# Reading a nanobody interface on chorismate mutase

The target is a cyanobacterial chorismate mutase, an enzyme of aromatic amino acid synthesis. The binder is a nanobody, a single antibody domain that makes contact mainly through three loops, CDR1 to CDR3.

Target sequence: MSPPYIAPLRAVRGAITLDTDSPKAMAEAVGELVGSLMRQNHIDAADIVSAFFTVTADITQANPATAIRLVRPDWQHVPMLCSQEPQIQGGLELCVRVLLQWYERMDHQVPSPTPLQGAVPVYLKGASRLRPDLT

Starting design: QVQLVESGGGLVRTGGSLRLSCAASGSISSDDPIKWYRQAPGLQREWIATIFSNDFTKYASSVEGRFTGSRENEETVYLYLNNLEPEDTAVYYCEVLVRLTRLGYWGQGTQVTVSS

A model of the two together, with the target as the first chain:
């Protein structure tokens, strides 16, 4: 019987803007944002610990946590919260952000653990202006 | 604190079917998905399926359409292996990562051998 292993905790942020304040636009945006975060960070939904969404005050028609459950069946049991972000002068409009935490898996067949790579943040559409250094 | 026990492996001819089971003892949450992996001789362990508590199962492309996962309850899952091929010969393992403790647990494995 193999001993249990400990999975390192990882975290990453991402953001995307909506074209319009609607449930359809929200579902498309969070699907794209979450899908990109998971692909670029090799995240399995089963290993997600939590996701925290924020929306700007001009988003009133859909909750990103509800929307992601509709488009991703593997997210049904992910613990999630959504909050309104602070209104700060010069902030983006129609912006959804996420802080995603997950346990990184290690292949037990790989030699001694290597240093963890930094997580890959994802900033899409209008949100790409928040991190122009990412390309 | 958690133990996983696979069963249901065996010898079967090409085209045959088997049902594997994974039973967890100890505390796991209904929100902790149970995964299936396999390891053929000389190869790396391969993820093949993740079974969620809502009976949704995600599959690796190598087994999609032939394997079906189901969850009987919080502690027991099944993996139905259909249309087996010699390439499916491997030790099959279940695994759970308990999110509350960040501890991952592996079962001991069950051997599946597919003969021509």
């Amino acid at each position: 019987m193999s001993p249990p292993y400990i999975a390192p905790l990882r975290a990453v942020r991402g953001a995307i803007t909506l074209d319009t304040d609607s449930p359809k636009a929200m579902a498309e945006a969070v699907g794209e944002l979450v899908g990109s975060l998971m692909r670029q960070n090799h995240i399995d939904a089963a290993d997600i610990v939590s996701a925290f969404f924020t929306v700007t005050a001009d988003i009133t028609q859909a909750n990103p946590a509800t929307a992601i459950r509709l488009v991703r069946p593997d997210w049904q049991h992910v613990p999630m919260l959504c909050s309104q972000e602070p209104q700060i002068q010069g902030g983006l409009e129609l912006c959804v952000r996420v802080l995603l935490q997950w346990y990184e898996r290690m292949d037990h067949q790989v030699p001694s653990p290597t240093p963890l790579q930094g997580a890959v943040p994802v900033y899409l559409k209008g949100a790409s202006r928040l991190r122009p250094d990412l390309t | 604190q958690v133990q996983l026990v696979e069963s249901g492996g065996g010898l079967v001819r090409t085209g045959g079917s088997l049902r594997l089971s994974c039973a967890a003892s100890g505390s796991i949450s209904s929100d902790d998905p149970i995964k299936w992996y396999r390891q053929a001789p000389g190869l790396q362990r391969e993820w093949i399926a993740t079974i969620f508590s809502n009976d949704f199962t995600k599959y690796a492309s190598s087994v999609e359409g032939r394997f079906t996962g189901s969850r009987e309850n919080e502690e027991t899952v099944y993996l139905y292996l259909n249309n087996l091929e010699p390439e499916d010969t491997a030790v099959y393992y279940c695994e759970v990562l308990v999110r509350l403790t960040r501890l991952g647990y592996w079962g001991q494995g069950t051997q599946v051998t597919v003969s021509s």

Numbering simply runs along each chain. Every structure and outcome here is computed by a model that judges the interface, not measured in a laboratory.

In the starting design, CDR3 does much of the work. Its Leu97, Arg99 and Arg102 meet target Tyr103, while Gly104 pairs backbone to backbone with target Tyr5 and Tyr105 rests on target Pro4. In CDR1, Lys35 forms salt bridges with target Asp44 and Asp47 but also sits near the like-charged target Arg105. In CDR2, Phe52 and Phe56 lie against target Asp74, and Lys58 forms a salt bridge with it. This design is the first lead; each candidate below is compared with the current lead.

## V96I + G104V

Can I order V96I + G104V, both in CDR3, without worrying about losing binding?

Result: Yes, binding is predicted to improve, and both mutations carry forward into the lead.

Val96 has no steady target contact, and Ile96 only grazes target Arg105. Position 104 changes more: the backbone hydrogen bond with target Tyr5 remains, and the new valine side chain also packs against that tyrosine. Glycine has no side chain to offer, so added hydrophobic contact is a plausible reason for the gain. The pair is tested together, so neither mutation can claim the credit.

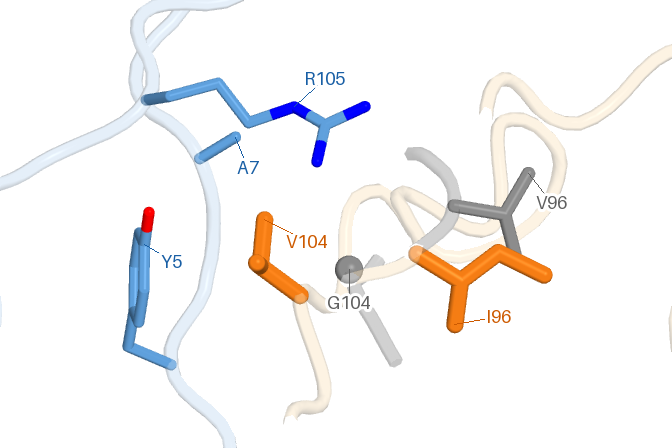
Close-up of V96I and G104V beside target Tyr5, Ala7 and Arg105, with old side chains gray, new ones orange and target residues blue. These views use one predicted model apiece and draw its polar contacts as dashes; the text goes by what most predictions agree on, which may be fewer bonds.

## D32N + I96V + V104G

If D32N + I96V + V104G were the only difference from the current lead, would predicted binding remain the same?

Result: No, it would decrease, so the lead stays as it is.

Two of these mutations restore the starting residues in CDR3, and the third alters a CDR1 residue with no steady target contact before or after. Gly104 keeps the backbone hydrogen bond with target Tyr5 but loses the packing on it. That fits the inference that a hydrophobic side chain helps here, although D32N comes along too.

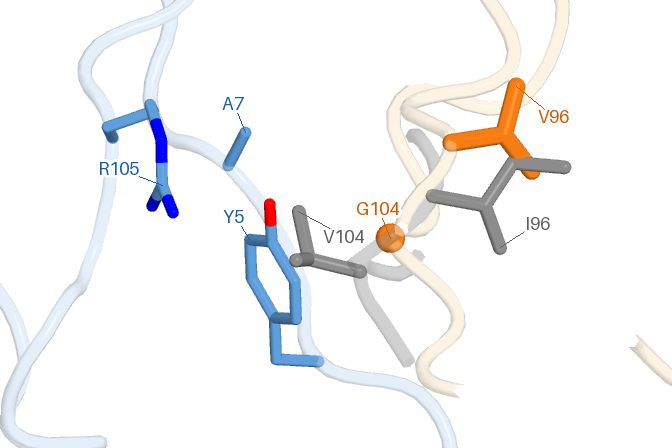
Close-up of I96V and V104G beside target Tyr5, Ala7 and Arg105.

## I34M + K35M + F52Q

Claim: the I34M + K35M + F52Q variant is a better predicted binder than the current lead. Agree or disagree?

Result: Agree; it is predicted to bind better, and all three mutations join the lead.

In CDR1, Lys35 has salt bridges with target Asp44 and Asp47 but lies close to target Arg105. Met35 gives up the salt bridges and still packs on Asp44 and Arg105. A likely reason for the gain is that an uncharged side chain avoids repulsion from the arginine. In CDR2, Gln52 keeps only the packing on target Ala46, where Phe52 also covered Ala45 and Asp74. Position 34 contributes little either way. Elsewhere, framework Arg45 gains a salt bridge with target Asp107. The three effects cannot be separated.

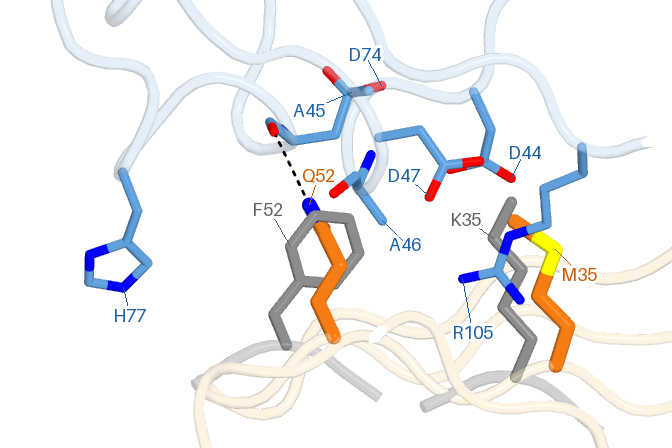
Close-up of K35M and F52Q beside target Asp44, Ala45, Ala46, Asp47, Asp74, His77 and Arg105.

## F56L + L97M + L103I + V104A

Sort F56L + L97M + L103I + V104A into one of three bins: stronger predicted binder, weaker predicted binder, or no change.

Result: Weaker predicted binder; the lead is unchanged.

In CDR2, Phe56 packs on target Pro73 and Gln76, whereas Leu56 makes only light contact there. In CDR3, Ile103 likewise loosens the hold that Leu103 has on target Pro4 and Ile6. Met97 reaches more target residues than Leu97, and Ala104 keeps the same kinds of contact with target Tyr5, so neither shows an obvious fault. The loss may reflect weaker hydrophobic packing at 56 and 103, but the mutations are not tested apart.

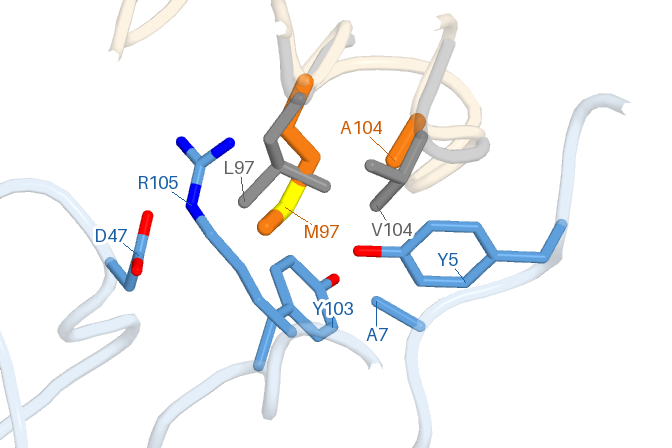
Close-up of L97M and V104A beside target Tyr5, Ala7, Asp47, Tyr103 and Arg105.

## M35K + K58E + R99P

When you have a moment, I would like to know how the M35K + K58E + R99P variant compares with the current lead in its predicted affinity for the target.

Result: It falls far short of the lead, which stays in place.

Lys35 regains the salt bridges with target Asp44 and Asp47, along with the awkward closeness to target Arg105. In CDR2, Glu58 puts a negative charge near target Asp44 and Asp74. In CDR3, Arg99 uses its side chain to hydrogen-bond to the backbone of target Ala46 and Ile48, and Pro99 only brushes target Tyr103. Repulsion between Glu58 and the aspartates is one likely contributor, though the share of each mutation is unknown.

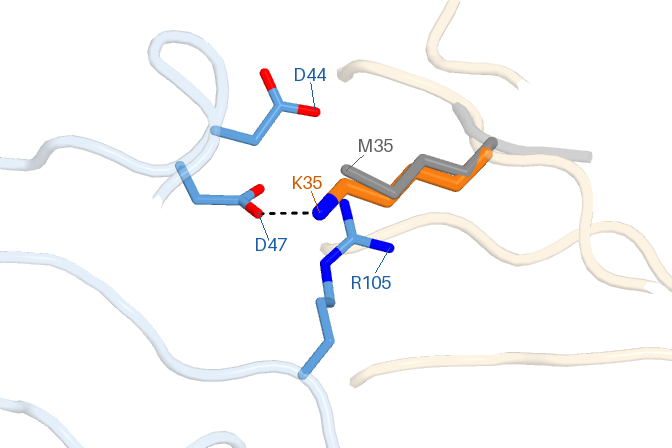
Close-up of M35K beside target Asp44, Asp47 and Arg105.

## T50R + N54Y + L97I + V104T

Characterise the effect of T50R + N54Y + L97I + V104T on predicted binding to the target.

Result: Strongly unfavourable: predicted binding suffers badly, and the lead is kept.

The model does not settle on a trustworthy placement for this candidate, so there are no new contacts to compare. In the lead, Thr50 of CDR2 hydrogen-bonds to target Asp44, Leu97 packs on target Tyr103, and Val104 packs on target Tyr5. Asn54 has no steady contact. Three working positions are therefore disturbed at once, and nothing here shows which change matters most.

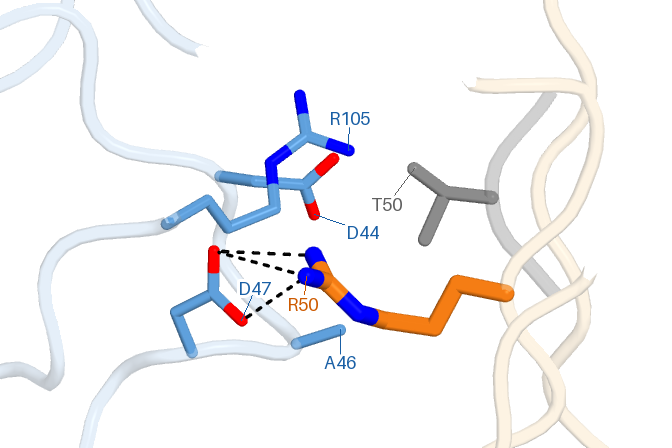
Close-up of T50R beside target Asp44, Ala46, Asp47 and Arg105.

## F56M + R99Q + V104S + Y105N

Can I order F56M + R99Q + V104S + Y105N without worrying about losing binding?

Result: No, binding is predicted to drop sharply; the lead does not change.

Again the predicted placement is too uncertain to read contacts from. The lead has Phe56 on target Pro73 and Gln76, Arg99 bonded to the backbone of target Ala46 and Ile48, Val104 on target Tyr5, and Tyr105 on target Pro4. Serine and asparagine are more polar than the residues they replace, so weaker hydrophobic packing around Tyr5 and Pro4 is a reasonable inference, not an isolated cause.

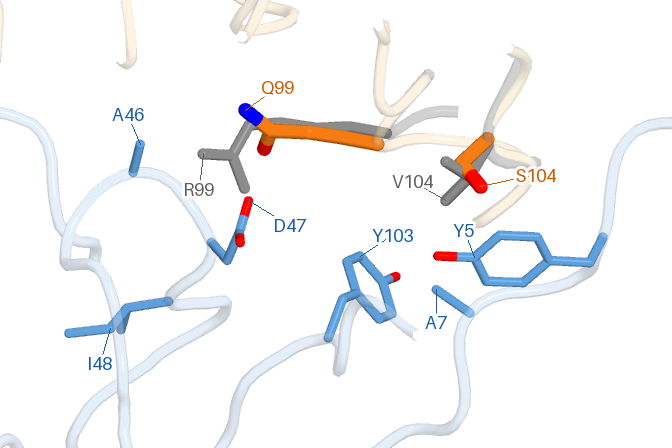
Close-up of R99Q and V104S, laid onto the earlier design's pose, beside target Tyr5, Ala7, Ala46, Asp47, Ile48 and Tyr103.

## M35K + Q52F + R99P + V104A

If M35K + Q52F + R99P + V104A were the only difference from the current lead, would predicted binding remain the same?

Result: No, it would decrease greatly, and the lead holds.

Lys35 again forms salt bridges with target Asp44 and Asp47, and Lys58 gains one with target Asp74. These attractions do not rescue the candidate. Phe52 still packs on target Ala46, and Ala104 keeps its contacts with target Tyr5. Pro99, however, lacks the polar side chain through which Arg99 bonds to the backbone of target Ala46 and Ile48, which probably costs something. Arg45 also loses its salt bridge with target Asp107.

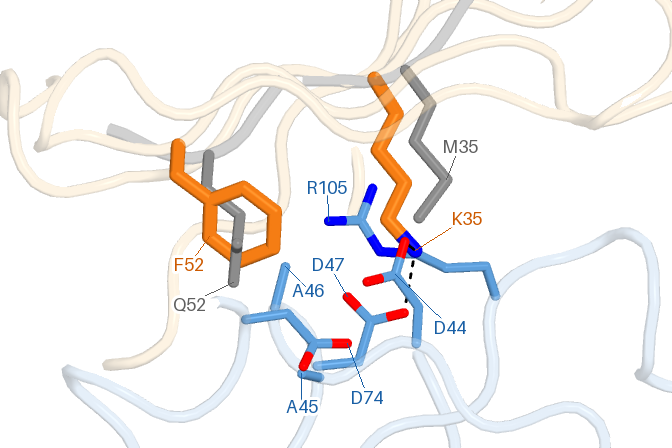
Close-up of M35K and Q52F beside target Asp44, Ala45, Ala46, Asp47, Asp74 and Arg105.

## T50I + R102L + L103G

Claim: the T50I + R102L + L103G variant is a better predicted binder than the current lead. Agree or disagree?

Result: Disagree; it is predicted to bind far worse, so nothing carries forward.

No dependable pose emerges. What is at risk is clear from the lead: Thr50 bonds to target Asp44, Arg102 packs on target Ile6 and Tyr103 and bonds to the backbone of target Ala7, and Leu103 packs on target Pro4 and Ile6. Gly103 has no side chain to replace that last packing, a likely part of the problem, but all three positions change together.

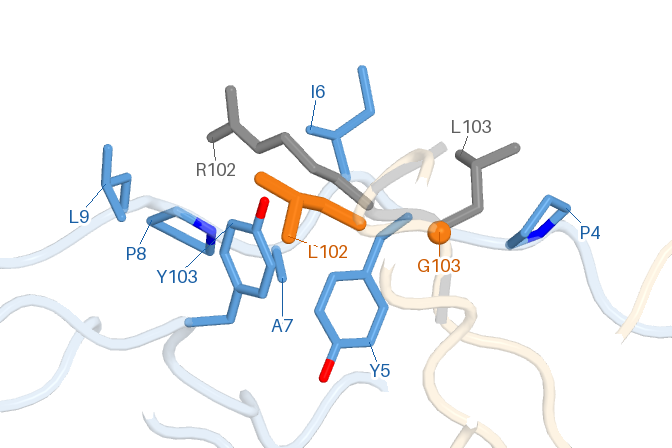
Close-up of R102L and L103G, laid onto the earlier design's pose, beside target Pro4, Tyr5, Ile6, Ala7, Pro8, Leu9 and Tyr103.

## D31N + P33A + D55G + T57V

Sort D31N + P33A + D55G + T57V into one of three bins: stronger predicted binder, weaker predicted binder, or no change.

Result: Stronger predicted binder; all four mutations enter the lead.

Positions 31 in CDR1 and 55 and 57 in CDR2 have no steady target contact before or after. In CDR1, Pro33 packs on target Ala46 and its backbone bonds to target Arg105, while Ala33 only touches both lightly. Leu97 gains packing on target Ala7, but other contacts disappear, including one between Trp106 and target Ser2. The contacts do not explain this improvement.

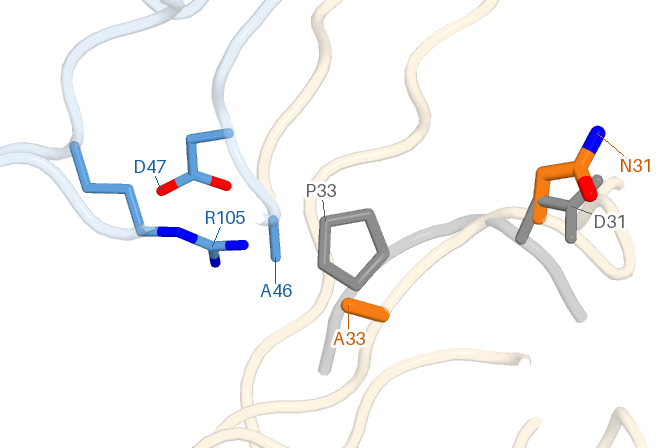
Close-up of D31N and P33A beside target Ala46, Asp47 and Arg105.

## M35D + F56H

When you have a moment, I would like to know how the M35D + F56H variant compares with the current lead in its predicted affinity for the target.

Result: It falls far short of the lead, which remains.

Asp35 forms a salt bridge with target Arg105 but brings its negative charge close to target Asp44, where Met35 packs without charge. That repulsion may outweigh the new attraction. In CDR2, His56 makes only light contact with target Pro73 and Asp74, where Phe56 packs firmly. Either change could contribute.

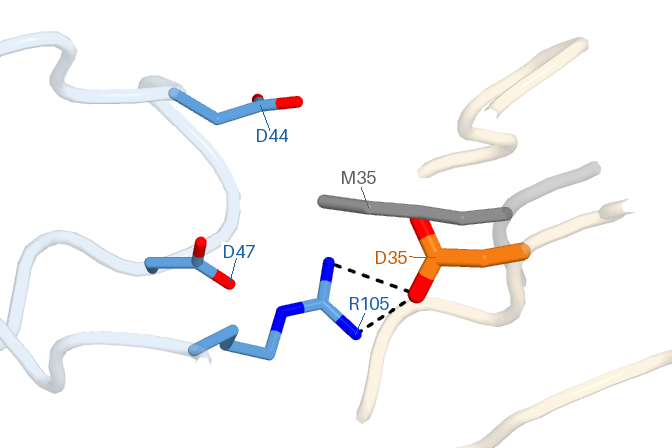
Close-up of M35D beside target Asp44, Asp47 and Arg105.

## M35Y + I96V + L97R + Y105G

Characterise the effect of M35Y + I96V + L97R + Y105G on predicted binding to the target.

Result: Strongly unfavourable: predicted binding suffers badly, and the lead stands.

The pose is too uncertain for contacts to be compared. In the lead, Met35 packs on target Asp44 and Arg105, Leu97 on target Ala7 and Tyr103, and Tyr105 on target Pro4; Ile96 barely matters. Arg97 would place a charge where a hydrophobic side chain now packs, a plausible handicap among several.

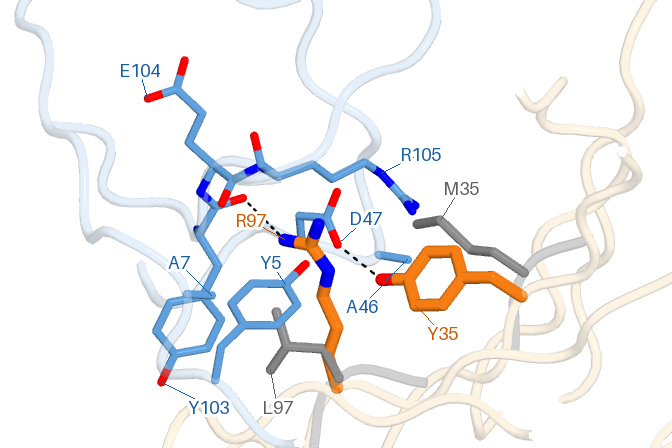
Close-up of M35Y and L97R beside target Tyr5, Ala7, Ala46, Asp47, Tyr103, Glu104 and Arg105.

## F56L + Y105D

Can I order F56L + Y105D without worrying about losing binding?

Result: No, binding is predicted to drop sharply, and the lead is retained.

The model offers no reliable placement here either. Phe56 packs on target Pro73 and Asp74 in the lead, and Tyr105 packs on target Pro4. Asp105 swaps an aromatic ring for a small charged group, which is poorly suited to packing on a proline. Losing the ring at 56 may hurt as well.

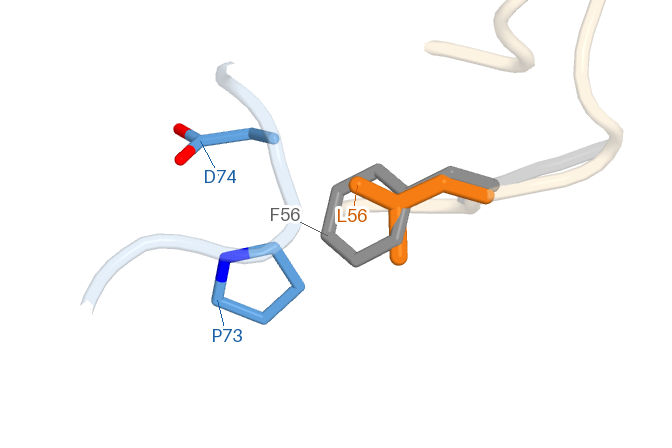
Close-up of F56L, laid onto the earlier design's pose, beside target Pro73 and Asp74.

## M35Y + F56V + R99I + V104L

If M35Y + F56V + R99I + V104L were the only difference from the current lead, would predicted binding remain the same?

Result: No, it would decrease greatly; the lead is untouched.

Several new contacts look respectable. Tyr35 hydrogen-bonds to target Asp47, Val56 still packs on target Pro73 and Asp74, and Leu104 packs on target Tyr5 and Arg105. Ile99 packs on target Tyr103, but its side chain cannot form the hydrogen bonds that Arg99 makes to the backbone of target Ala46 and Ile48. That loss is a likely factor, not a proven one.

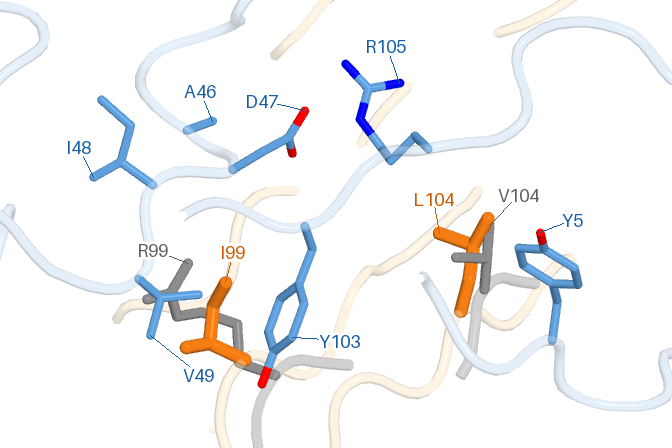
Close-up of R99I and V104L beside target Tyr5, Ala46, Asp47, Ile48, Val49, Tyr103 and Arg105.

## L97F + R102N

Claim: the L97F + R102N variant is a better predicted binder than the current lead. Agree or disagree?

Result: Disagree; it is predicted to bind far worse, and the lead stays.

Phe97 packs on the same target residues as Leu97, Ala7 and Tyr103. Asn102 keeps the backbone pairing with target Ala7 and some packing on Tyr103, but loses the packing on target Ile6 and the side-chain hydrogen bond to the Ala7 backbone. The shorter asparagine probably reaches less of the target, though L97F is not cleared of blame.

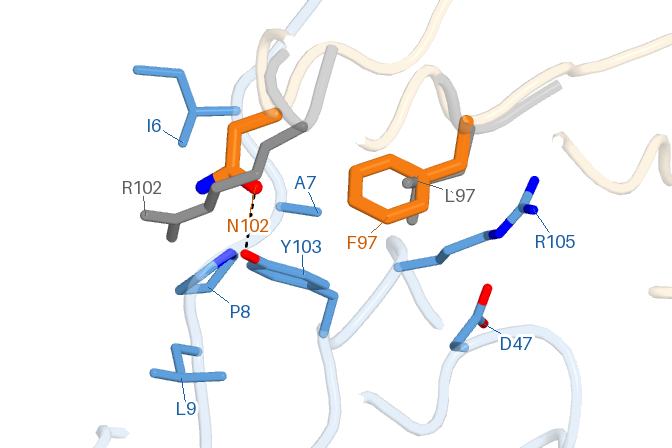
Close-up of L97F and R102N beside target Ile6, Ala7, Pro8, Leu9, Asp47, Tyr103 and Arg105.

## The overall best

The best design overall is the lead established by D31N + P33A + D55G + T57V, which also carries V96I + G104V and I34M + K35M + F52Q. It is predicted to be far better than the starting design.

Final design: QVQLVESGGGLVRTGGSLRLSCAASGSISSNDAMMWYRQAPGLQREWIATIQSNGFVKYASSVEGRFTGSRENEETVYLYLNNLEPEDTAVYYCEILVRLTRLVYWGQGTQVTVSS

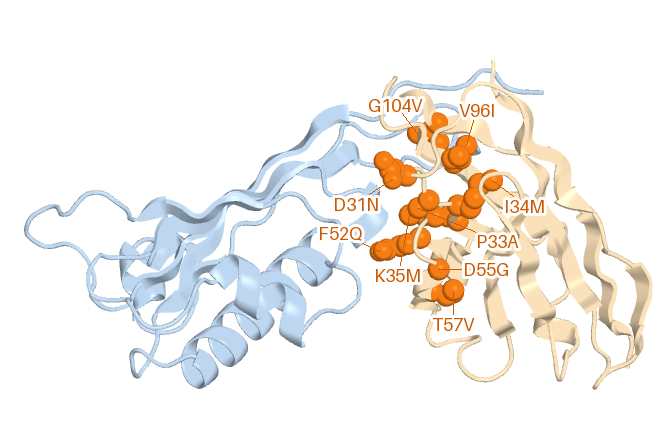
The whole final complex, with the target pale blue, the binder pale orange and the side chains that differ from the start shown as orange spheres.

## What this target wants from a binder

The predictions favor a CDR3 that lies along the target's first residues and Tyr103. Leucine at 97 and 103, valine at 104 and tyrosine at 105 supply hydrophobic and aromatic packing. Arginine at 99 and 102 adds side-chain hydrogen bonds to the target's backbone. Every replacement tried at these positions in the lead comes with a loss, but always alongside other mutations, so the cost of each one remains uncertain.

In CDR2, the predictions favor phenylalanine at 56 against target Pro73 and Asp74, and threonine at 50 beside target Asp44. In CDR1, uncharged methionine at 35 suits a spot between target Asp44 and Arg105, where either charge meets a like one. Salt bridges there do not guarantee a better prediction.

The advice is to avoid negative charge near target Asp44 and Asp74, and polar or missing side chains where CDR3 packs on target Pro4, Tyr5 and Ile6. Positions 31, 33, 55 and 57 appear more open to change, though the contacts do not say why their joint change helps.